The target was lipoprotein LpqN from Mycolicibacterium.

Target sequence: MLTLQPASSGQPVLAIPQPAGWERNTTLDSQIVRGVIVNQSMRANDFTPNAVVTASQGPQGIDSEQKVIDAELTGLNQHGMTVETAEAGVVCGHASMRVGYTLEGRPVNAVIVGVRNGDTYYSAVVTMQTADPTNADYVRDMNTILGGFQVWF

Starting minibinder sequence: MKKKKAEMFFAVRQRLKRLLFKIVGESGNDEKIKNVIRRLEKLKKSIGSDEDVKEFFEDIEEIIEKLKKKL

Co-folded model of the target and the binder:
Amino acid sequence: MLTLQPASSGQPVLAIPQPAGWERNTTLDSQIVRGVIVNQSMRANDFTPNAVVTASQGPQGIDSEQKVIDAELTGLNQHGMTVETAEAGVVCGHASMRVGYTLEGRPVNAVIVGVRNGDTYYSAVVTMQTADPTNADYVRDMNTILGGFQVWF
Amino acid sequence: MKKKKAEMFFAVRQRLKRLLFKIVGESGNDEKIKNVIRRLEKLKKSIGSDEDVKEFFEDIEEIIEKLKKKL
């Protein structure tokens, strides 16, 4: 498990599985980009498969975990990404949605978690992308990483 | 906060994520890094001084500086 500490007090701690062959990349770490792992051995079509974990506080007026998720989905749609698959769930007791869509010809799969802490709501997302969705090792590792996403305080 | 501001908040976040995916996943030669920096500068200008997206402005500045160091 790769544990990603919050940049500021009050934000959740996040964690994802880090299967063999997936390497931590810290170049783009920021307050919102909590962590990145990449697998160079699965590179195809000049694209390196990756998992990007992001988190941020939701805007004023969000008052449920589901509204955080709905707003993330609206953002995808407004940027031309059609959600092709969607499955509601729960991650560590928080509302979640696993989604699949296409971005610039590449399949994307993500888990979106709406996270309440007191009166504050956060969005926590792990997003994965590959240029070769038929790679069985990628699909296995993707399901491990997305299926093991954790959020706590 | 108005519905329009909430939509702008998540729209900015989606644009940022798309640019980060390009850098993480695609070959990161100097020309591609420079192109992403230019697009991040443009995104930063589009959010200006709006208090609801100030967090993204600061985060974008930090990412731009990290990318410049890779050049």
């Amino acid at each position: 498990m790769l544990t990603l500490q919050p940049a500021s007090s009050g934000q959740p701690v996040l964690a994802i599985p880090q299967p063999a062959g997936w390497e931590r990349n810290t170049t783009l770490d920021s307050q919102i980009v909590r962590g990145v792992i990449v697998n160079q051995s699965m590179r195809a079509n000049d694209f390196t498969p990756n998992a990007v974990v992001t988190a941020s506080q939701g805007p004023q007026g969000i008052d449920s975990e589901q509204k955080v998720i709905d707003a993330e989905l609206t953002g995808l749609n407004q940027h031309g990404m059609t959600v092709e698959t969607a499955e509601a769930g729960v991650v560590c007791g928080h509302a979640s949605m696993r989604v699949g869509y296409t971005l610039e010809g590449r399949p994307v799969n993500a888990v979106i978690v709406g996270v309440r802490n007191g009166d504050t709501y956060y969005s926590a997302v792990v997003t994965m992308q590959t240029a070769d969705p038929t790679n069985a090792d990628y699909v296995r590792d993707m399901n491990t990483i997305l299926g093991g996403f954790q959020v706590w305080f | 906060m108005k519905k329009k501001k909430a939509e702008m908040f998540f729209a900015v976040r989606q644009r940022l994520k798309r640019l980060l995916f390009k850098i993480v996943g695609e070959s990161g030669n100097d020309e591609k890094i420079k192109n992403v920096i230019r697009r991040l500068e443009k995104l930063k200008k589009s959010i200006g001084s709006d208090e609801d997206v100030k967090e993204f402005f600061e985060d974008i500045e930090e990412i731009i500086e990290k990318l410049k160091k890779k050049l």

All structures and binding outcomes described here were computational predictions, and none was measured experimentally.

Step 1 introduced E62Q and K66R into binder helix 3, where E62 lay against target S30 and K66 hydrogen-bonded to the backbone of target D29. Predicted binding was essentially unchanged, and the starting design remained the current lead. R66 also reached the backbone of target T26, a gain perhaps offset by looser contact at Q62.

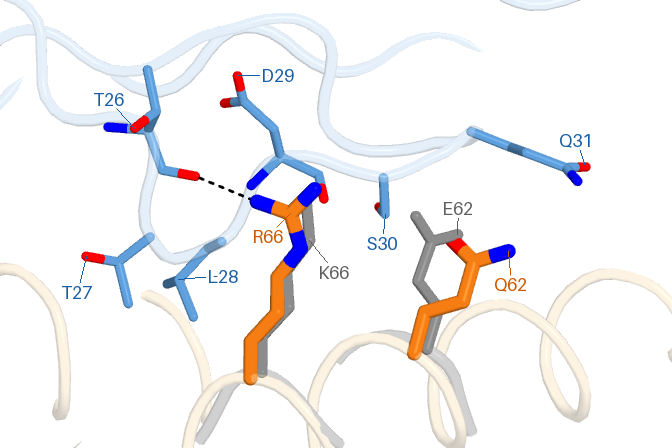
E62Q and K66R beside target T26, D29 and S30, with old side chains in gray, new ones in orange and target residues in blue. In every panel, a dashed line is a polar contact in that particular model; a bond that most other predictions lack is treated as absent in the text.

Step 2 combined K17N in helix 1 with E55Y in helix 3. K17 had grazed target T54, V125 and T127, while E55 rested on target I32. The calculation showed no clear preference, and neither mutation was kept. Y55 added packing against target S56, but binder R13 lost its hydrogen bonds to target S56 and S123, possibly an even trade.

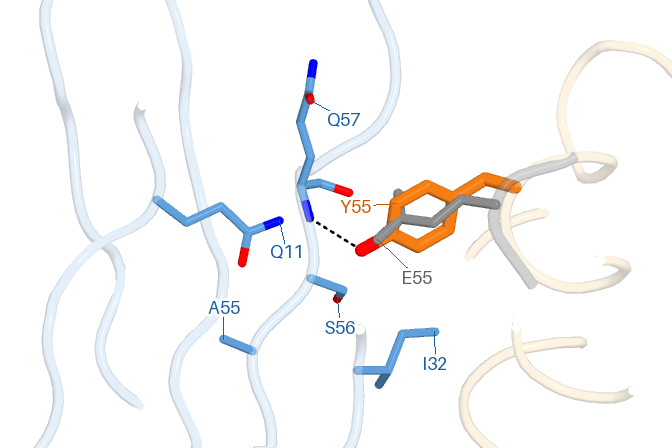
E55Y near target I32 and S56.

Step 3 paired D59E with K66R. D59 had hydrogen-bonded to target S30 and the backbone of Q31 and I32, and K66 to the target D29 backbone. Predicted binding stayed about level, leaving the current lead in place. Both replacements preserved those backbone bonds, which may explain the tolerance.

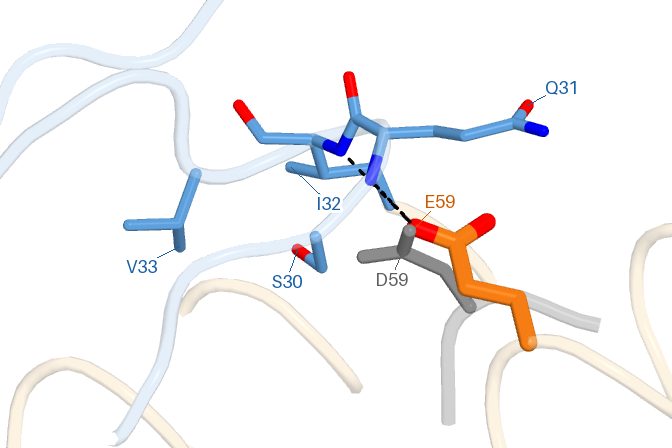
D59E alongside target S30, Q31 and I32.

Step 4 tested V24A in helix 1 and E26D in the following loop. V24 had contacted target L28, V36 and N50; E26 lay against target F47, near E104, and formed a salt bridge with R106. The result was roughly neutral, and the pair was set aside. A24 retained only target N50 and D26 merely brushed target D46, suggesting that the lost contacts were dispensable.

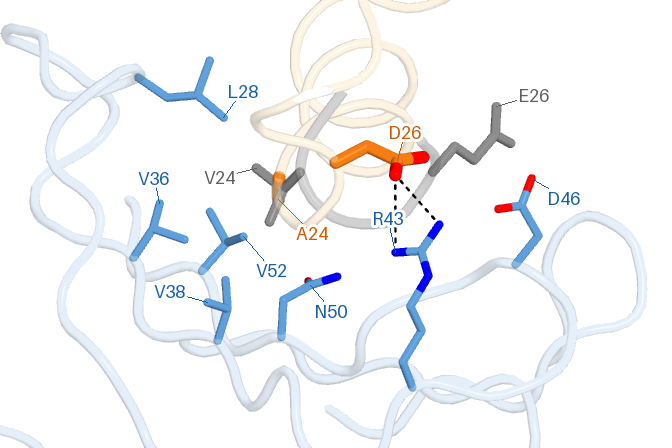
V24A and E26D with target L28, V36, D46 and N50.

Step 5 placed E7L and K17R in helix 1, where E7 lightly touched target Q78 and K17 skimmed target T54, V125 and T127. Predicted binding hardly moved, and the current lead stood. L7 remained peripheral. R17 gained a hydrogen bond to target T54 and a salt bridge with E72, so the contacts did not explain the lack of benefit.

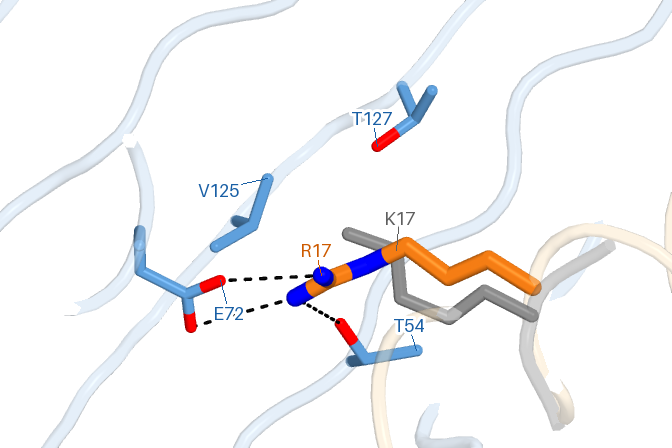
K17R among target T54, E72, V125 and T127.

Step 6 made E62K and L67I in helix 3, at residues that had rested on target S30 and L28, respectively. The calculation was largely indifferent, and both were dropped. I67 preserved its hydrophobic contact, while K62 had no stable partner, implying that position 62 contributed little.

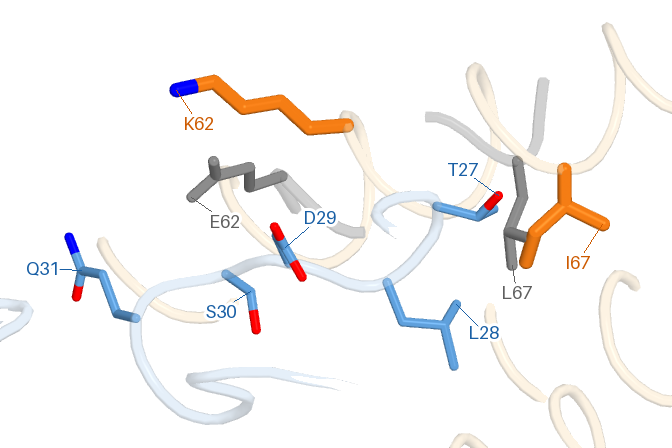
E62K and L67I near target L28 and S30.

Step 7 combined I23F and V24A in helix 1. Both original residues had touched target L28, with V24 also reaching target V36 and N50. Predicted binding improved, and this design became the current lead. F23 lay against target L28 and A24 against N50. Elsewhere, binder K17 gained a salt bridge with target E72, and the binder F21 backbone bonded to target Q129. A larger aromatic residue beside a smaller neighbor may have seated the helix better, although I23F was never tested alone.

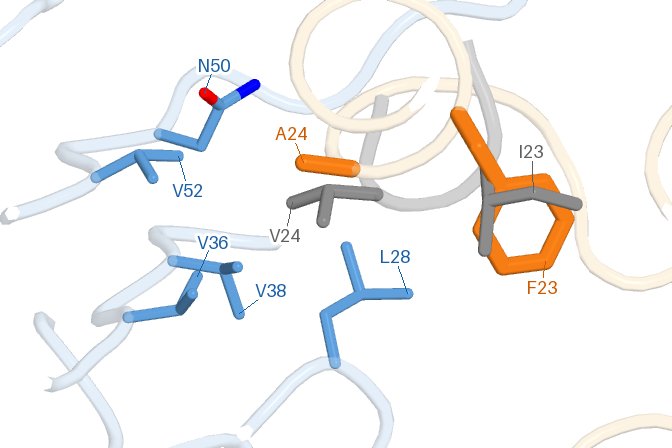
I23F and V24A facing target L28, V36 and N50.

Step 8 introduced Q14M and R18T in helix 1. Q14 had hydrogen-bonded to target E72 and contacted G75 and H79, while R18 leaned on target L103. The pair was strongly favored by the calculation and entered the current lead. M14 nestled among target G75, L76, H79 and M81, and T18 hydrogen-bonded to target H79. Methionine plausibly suited this largely nonpolar patch, with threonine supplying a compact partner for the histidine, but their contributions were not separated.

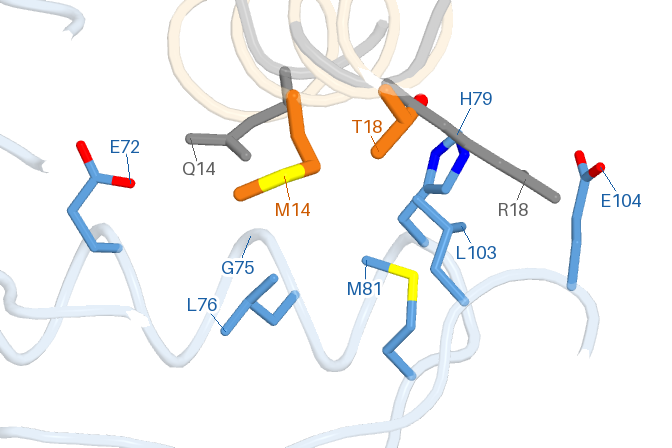
Q14M and R18T with target L76, H79, M81 and L103.

Step 9 tested F23Y and S27D. F23 had packed against target L28, and binder loop residue S27 sat at the fringe of target R43 and D46. Predicted binding was sharply reduced, so neither was retained. Y23 added contact with target T27 and D27 bonded to target N25, while binder R13, L16 and K17 all left target I32. The added polar groups may have drawn helix 1 out of position.

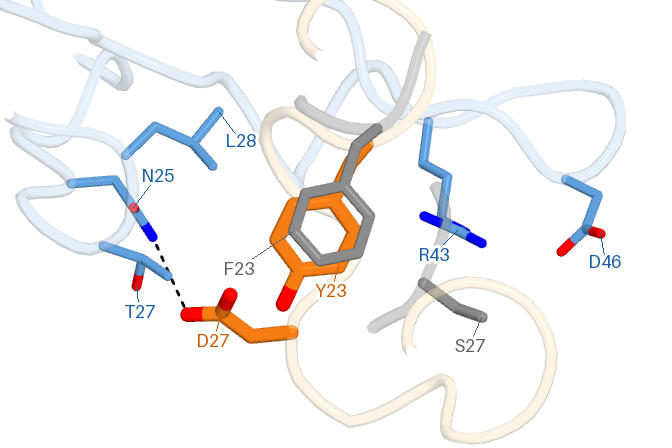
F23Y and S27D near target N25, T27 and L28.

Step 10 made E26T and N29D in the binder loop, where E26 grazed target R43 and N29 had no persistent target contact. The calculation favored the pair, which joined the current lead. T26 only brushed target R43 and T48, and binder D29 remained without a partner. However, the binder G25 backbone regained a hydrogen bond to target R43, and binder F10 reached target T74. The benefit was probably indirect, perhaps through loop conformation.

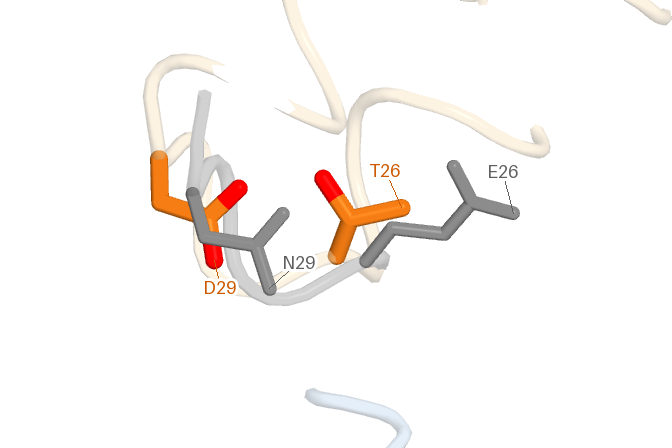
E26T and N29D, with no target residue close enough to be drawn.

Step 11 paired L20I in helix 1 with I63L in helix 3, replacing residues that contacted target L28 and S30, respectively. The variant was strongly disfavored and discarded. I20 additionally touched target V33 and L63 shifted to target L28, but binder L16 and K17 lost target I32, and binder R13 lost its bond to target S56. Since both mutations preserved hydrophobicity, side-chain shape probably mattered.

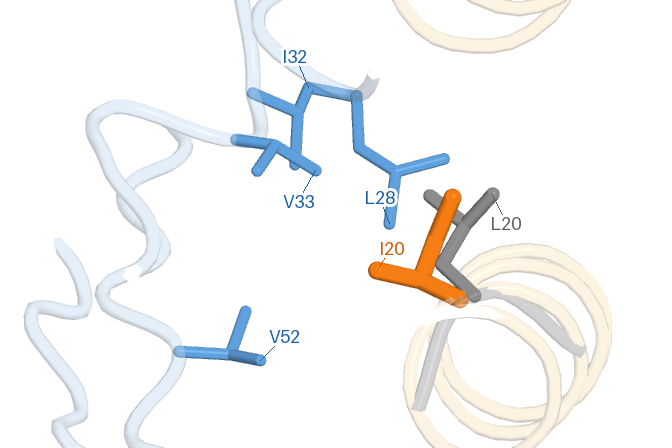
L20I among target L28, I32, V33 and V52.

Step 12 introduced D59N and I63V in helix 3, where D59 now rested on target Q31 and I63 on target S30. Predicted binding was reduced, and the current lead was kept. N59 hydrogen-bonded to the target's S30–I32 loop, but V63 made only glancing contacts and binder K17 lost target I32. Poorer packing may have outweighed the new bonds.

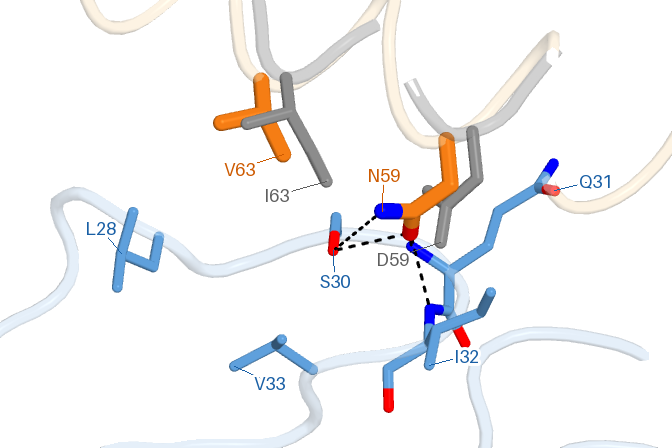
D59N and I63V beside target S30, Q31 and I32.

Step 13 combined F10G in helix 1 with K66N in helix 3. F10 had covered target P59, A71 and T74, while K66 bonded to the backbone of target T26 and D29. The calculation disfavored the pair, and it was not adopted. Both replacements scarcely reached the target. Lost packing, lost hydrogen bonds or glycine's weak helix propensity could each have contributed.

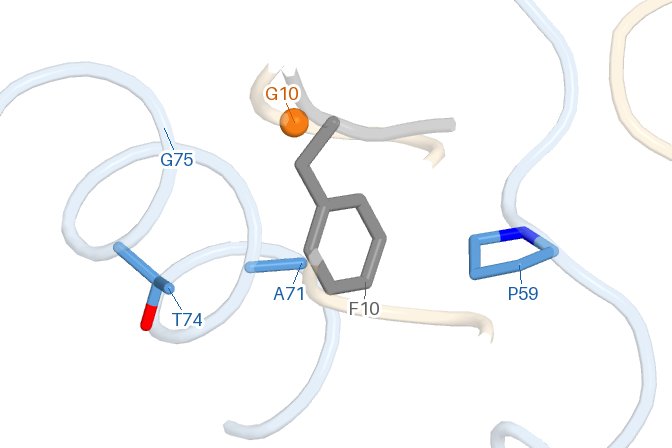
F10G opposite target P59, A71 and T74.

Step 14 tested L20I with D59P, at binder residues lying against target L28 and Q31, respectively. Predicted binding fell steeply, leaving the current lead unchanged. I20 exchanged target L28 for V33, the proline touched target I32, and binder K22 lost its salt bridge with target E104. Proline may have distorted helix 3, though L20I was also suspect, having featured in step 11.

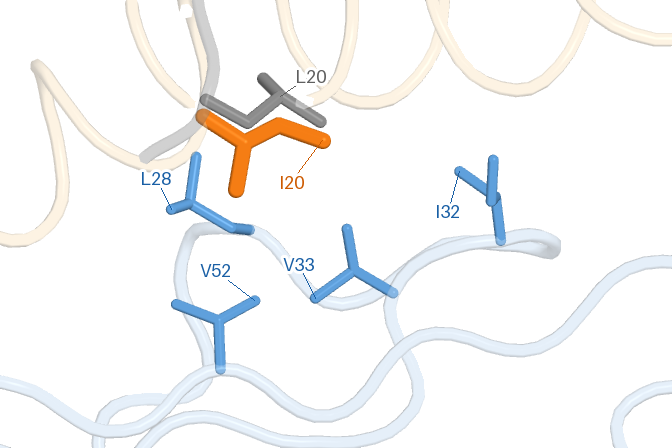
L20I with target L28, I32 and V33.

Step 15 placed F21Q and F23W in helix 1. F21 had packed against target V52, L103 and T127, with a backbone bond to Q129, and F23 against target L28. The calculation strongly disfavored the variant, which was dropped. Q21 hydrogen-bonded to target N50, Q129 and the T127 backbone but lost L103, while W23 spread across target N25, T27 and L28. Polar bonds may have been a poor substitute for aromatic packing, or tryptophan may have been too bulky.

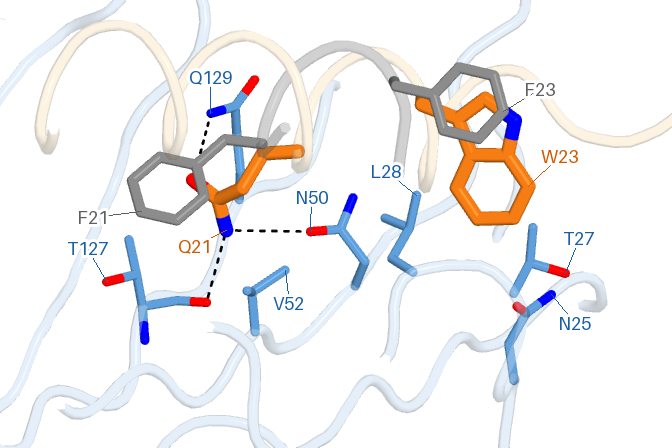
F21Q and F23W with target L28, N50, V52, T127 and Q129.

Step 16 made F10H and T26N. F10 had contacted target P59, A71 and T74, while binder T26 skirted target R43 and T48. Predicted binding was greatly reduced, and neither mutation was carried forward. H10 kept only target P59, and N26 lightly touched target D46 and F47. The more polar ring probably fitted this patch poorly, although the contacts did not explain why the loss exceeded that in step 13.

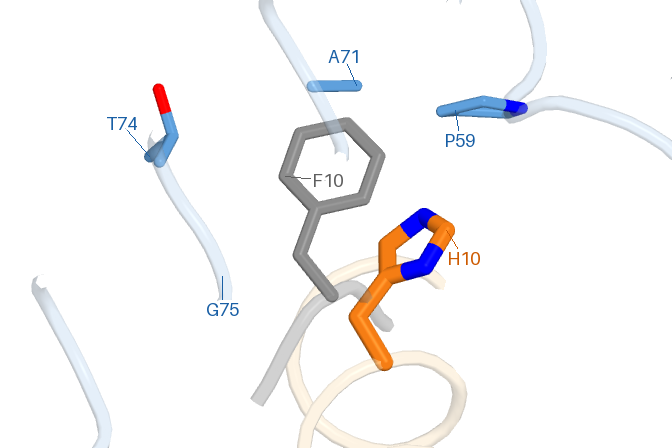
F10H near target P59, A71 and T74.

The best design overall came from step 10 and carried Q14M, R18T, I23F, V24A, E26T and N29D. Its predicted binding was greatly improved over the start, and its interface was modelled with confidence.

Final minibinder sequence: MKKKKAEMFFAVRMRLKTLLFKFAGTSGDDEKIKNVIRRLEKLKKSIGSDEDVKEFFEDIEEIIEKLKKKL

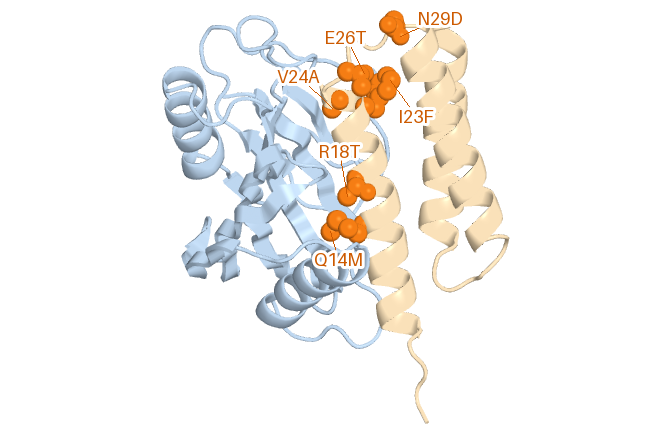
The whole final complex, with the target in pale blue, the binder in pale orange and side chains that differ from the start as orange spheres.

Overall, the predictions favored an interface carried by a largely hydrophobic face of binder helix 1. This placed phenylalanine at position 10 against target P59, A71 and T74, methionine at 14 against target L76, H79 and M81, and phenylalanine at 21 against target V52, L103 and T127. Leucine at 20 and phenylalanine at 23 met target L28, with a small alanine at 24. Polar side chains complemented this face: binder R13 and K17 paired with target E72, binder T18 with target H79, and binder K22 with target E104. The binder G25 backbone bonded to target R43 and T48, and the adjoining binder loop was favored with threonine at 26 and aspartate at 29.

Helix 3 lay along the target's T26–Q31 loop through binder D59, I63, K66 and K70, and had tolerated several substitutions in the starting design. Because mutations came in pairs, individual liabilities remained inferences. The predictions argued against small or polar replacements for binder F10 and F21, tyrosine or tryptophan at 23, altered branching or size at 20 and 63, and proline within helix 3. They also gave little reason to add hydrogen bonds at the expense of existing nonpolar packing.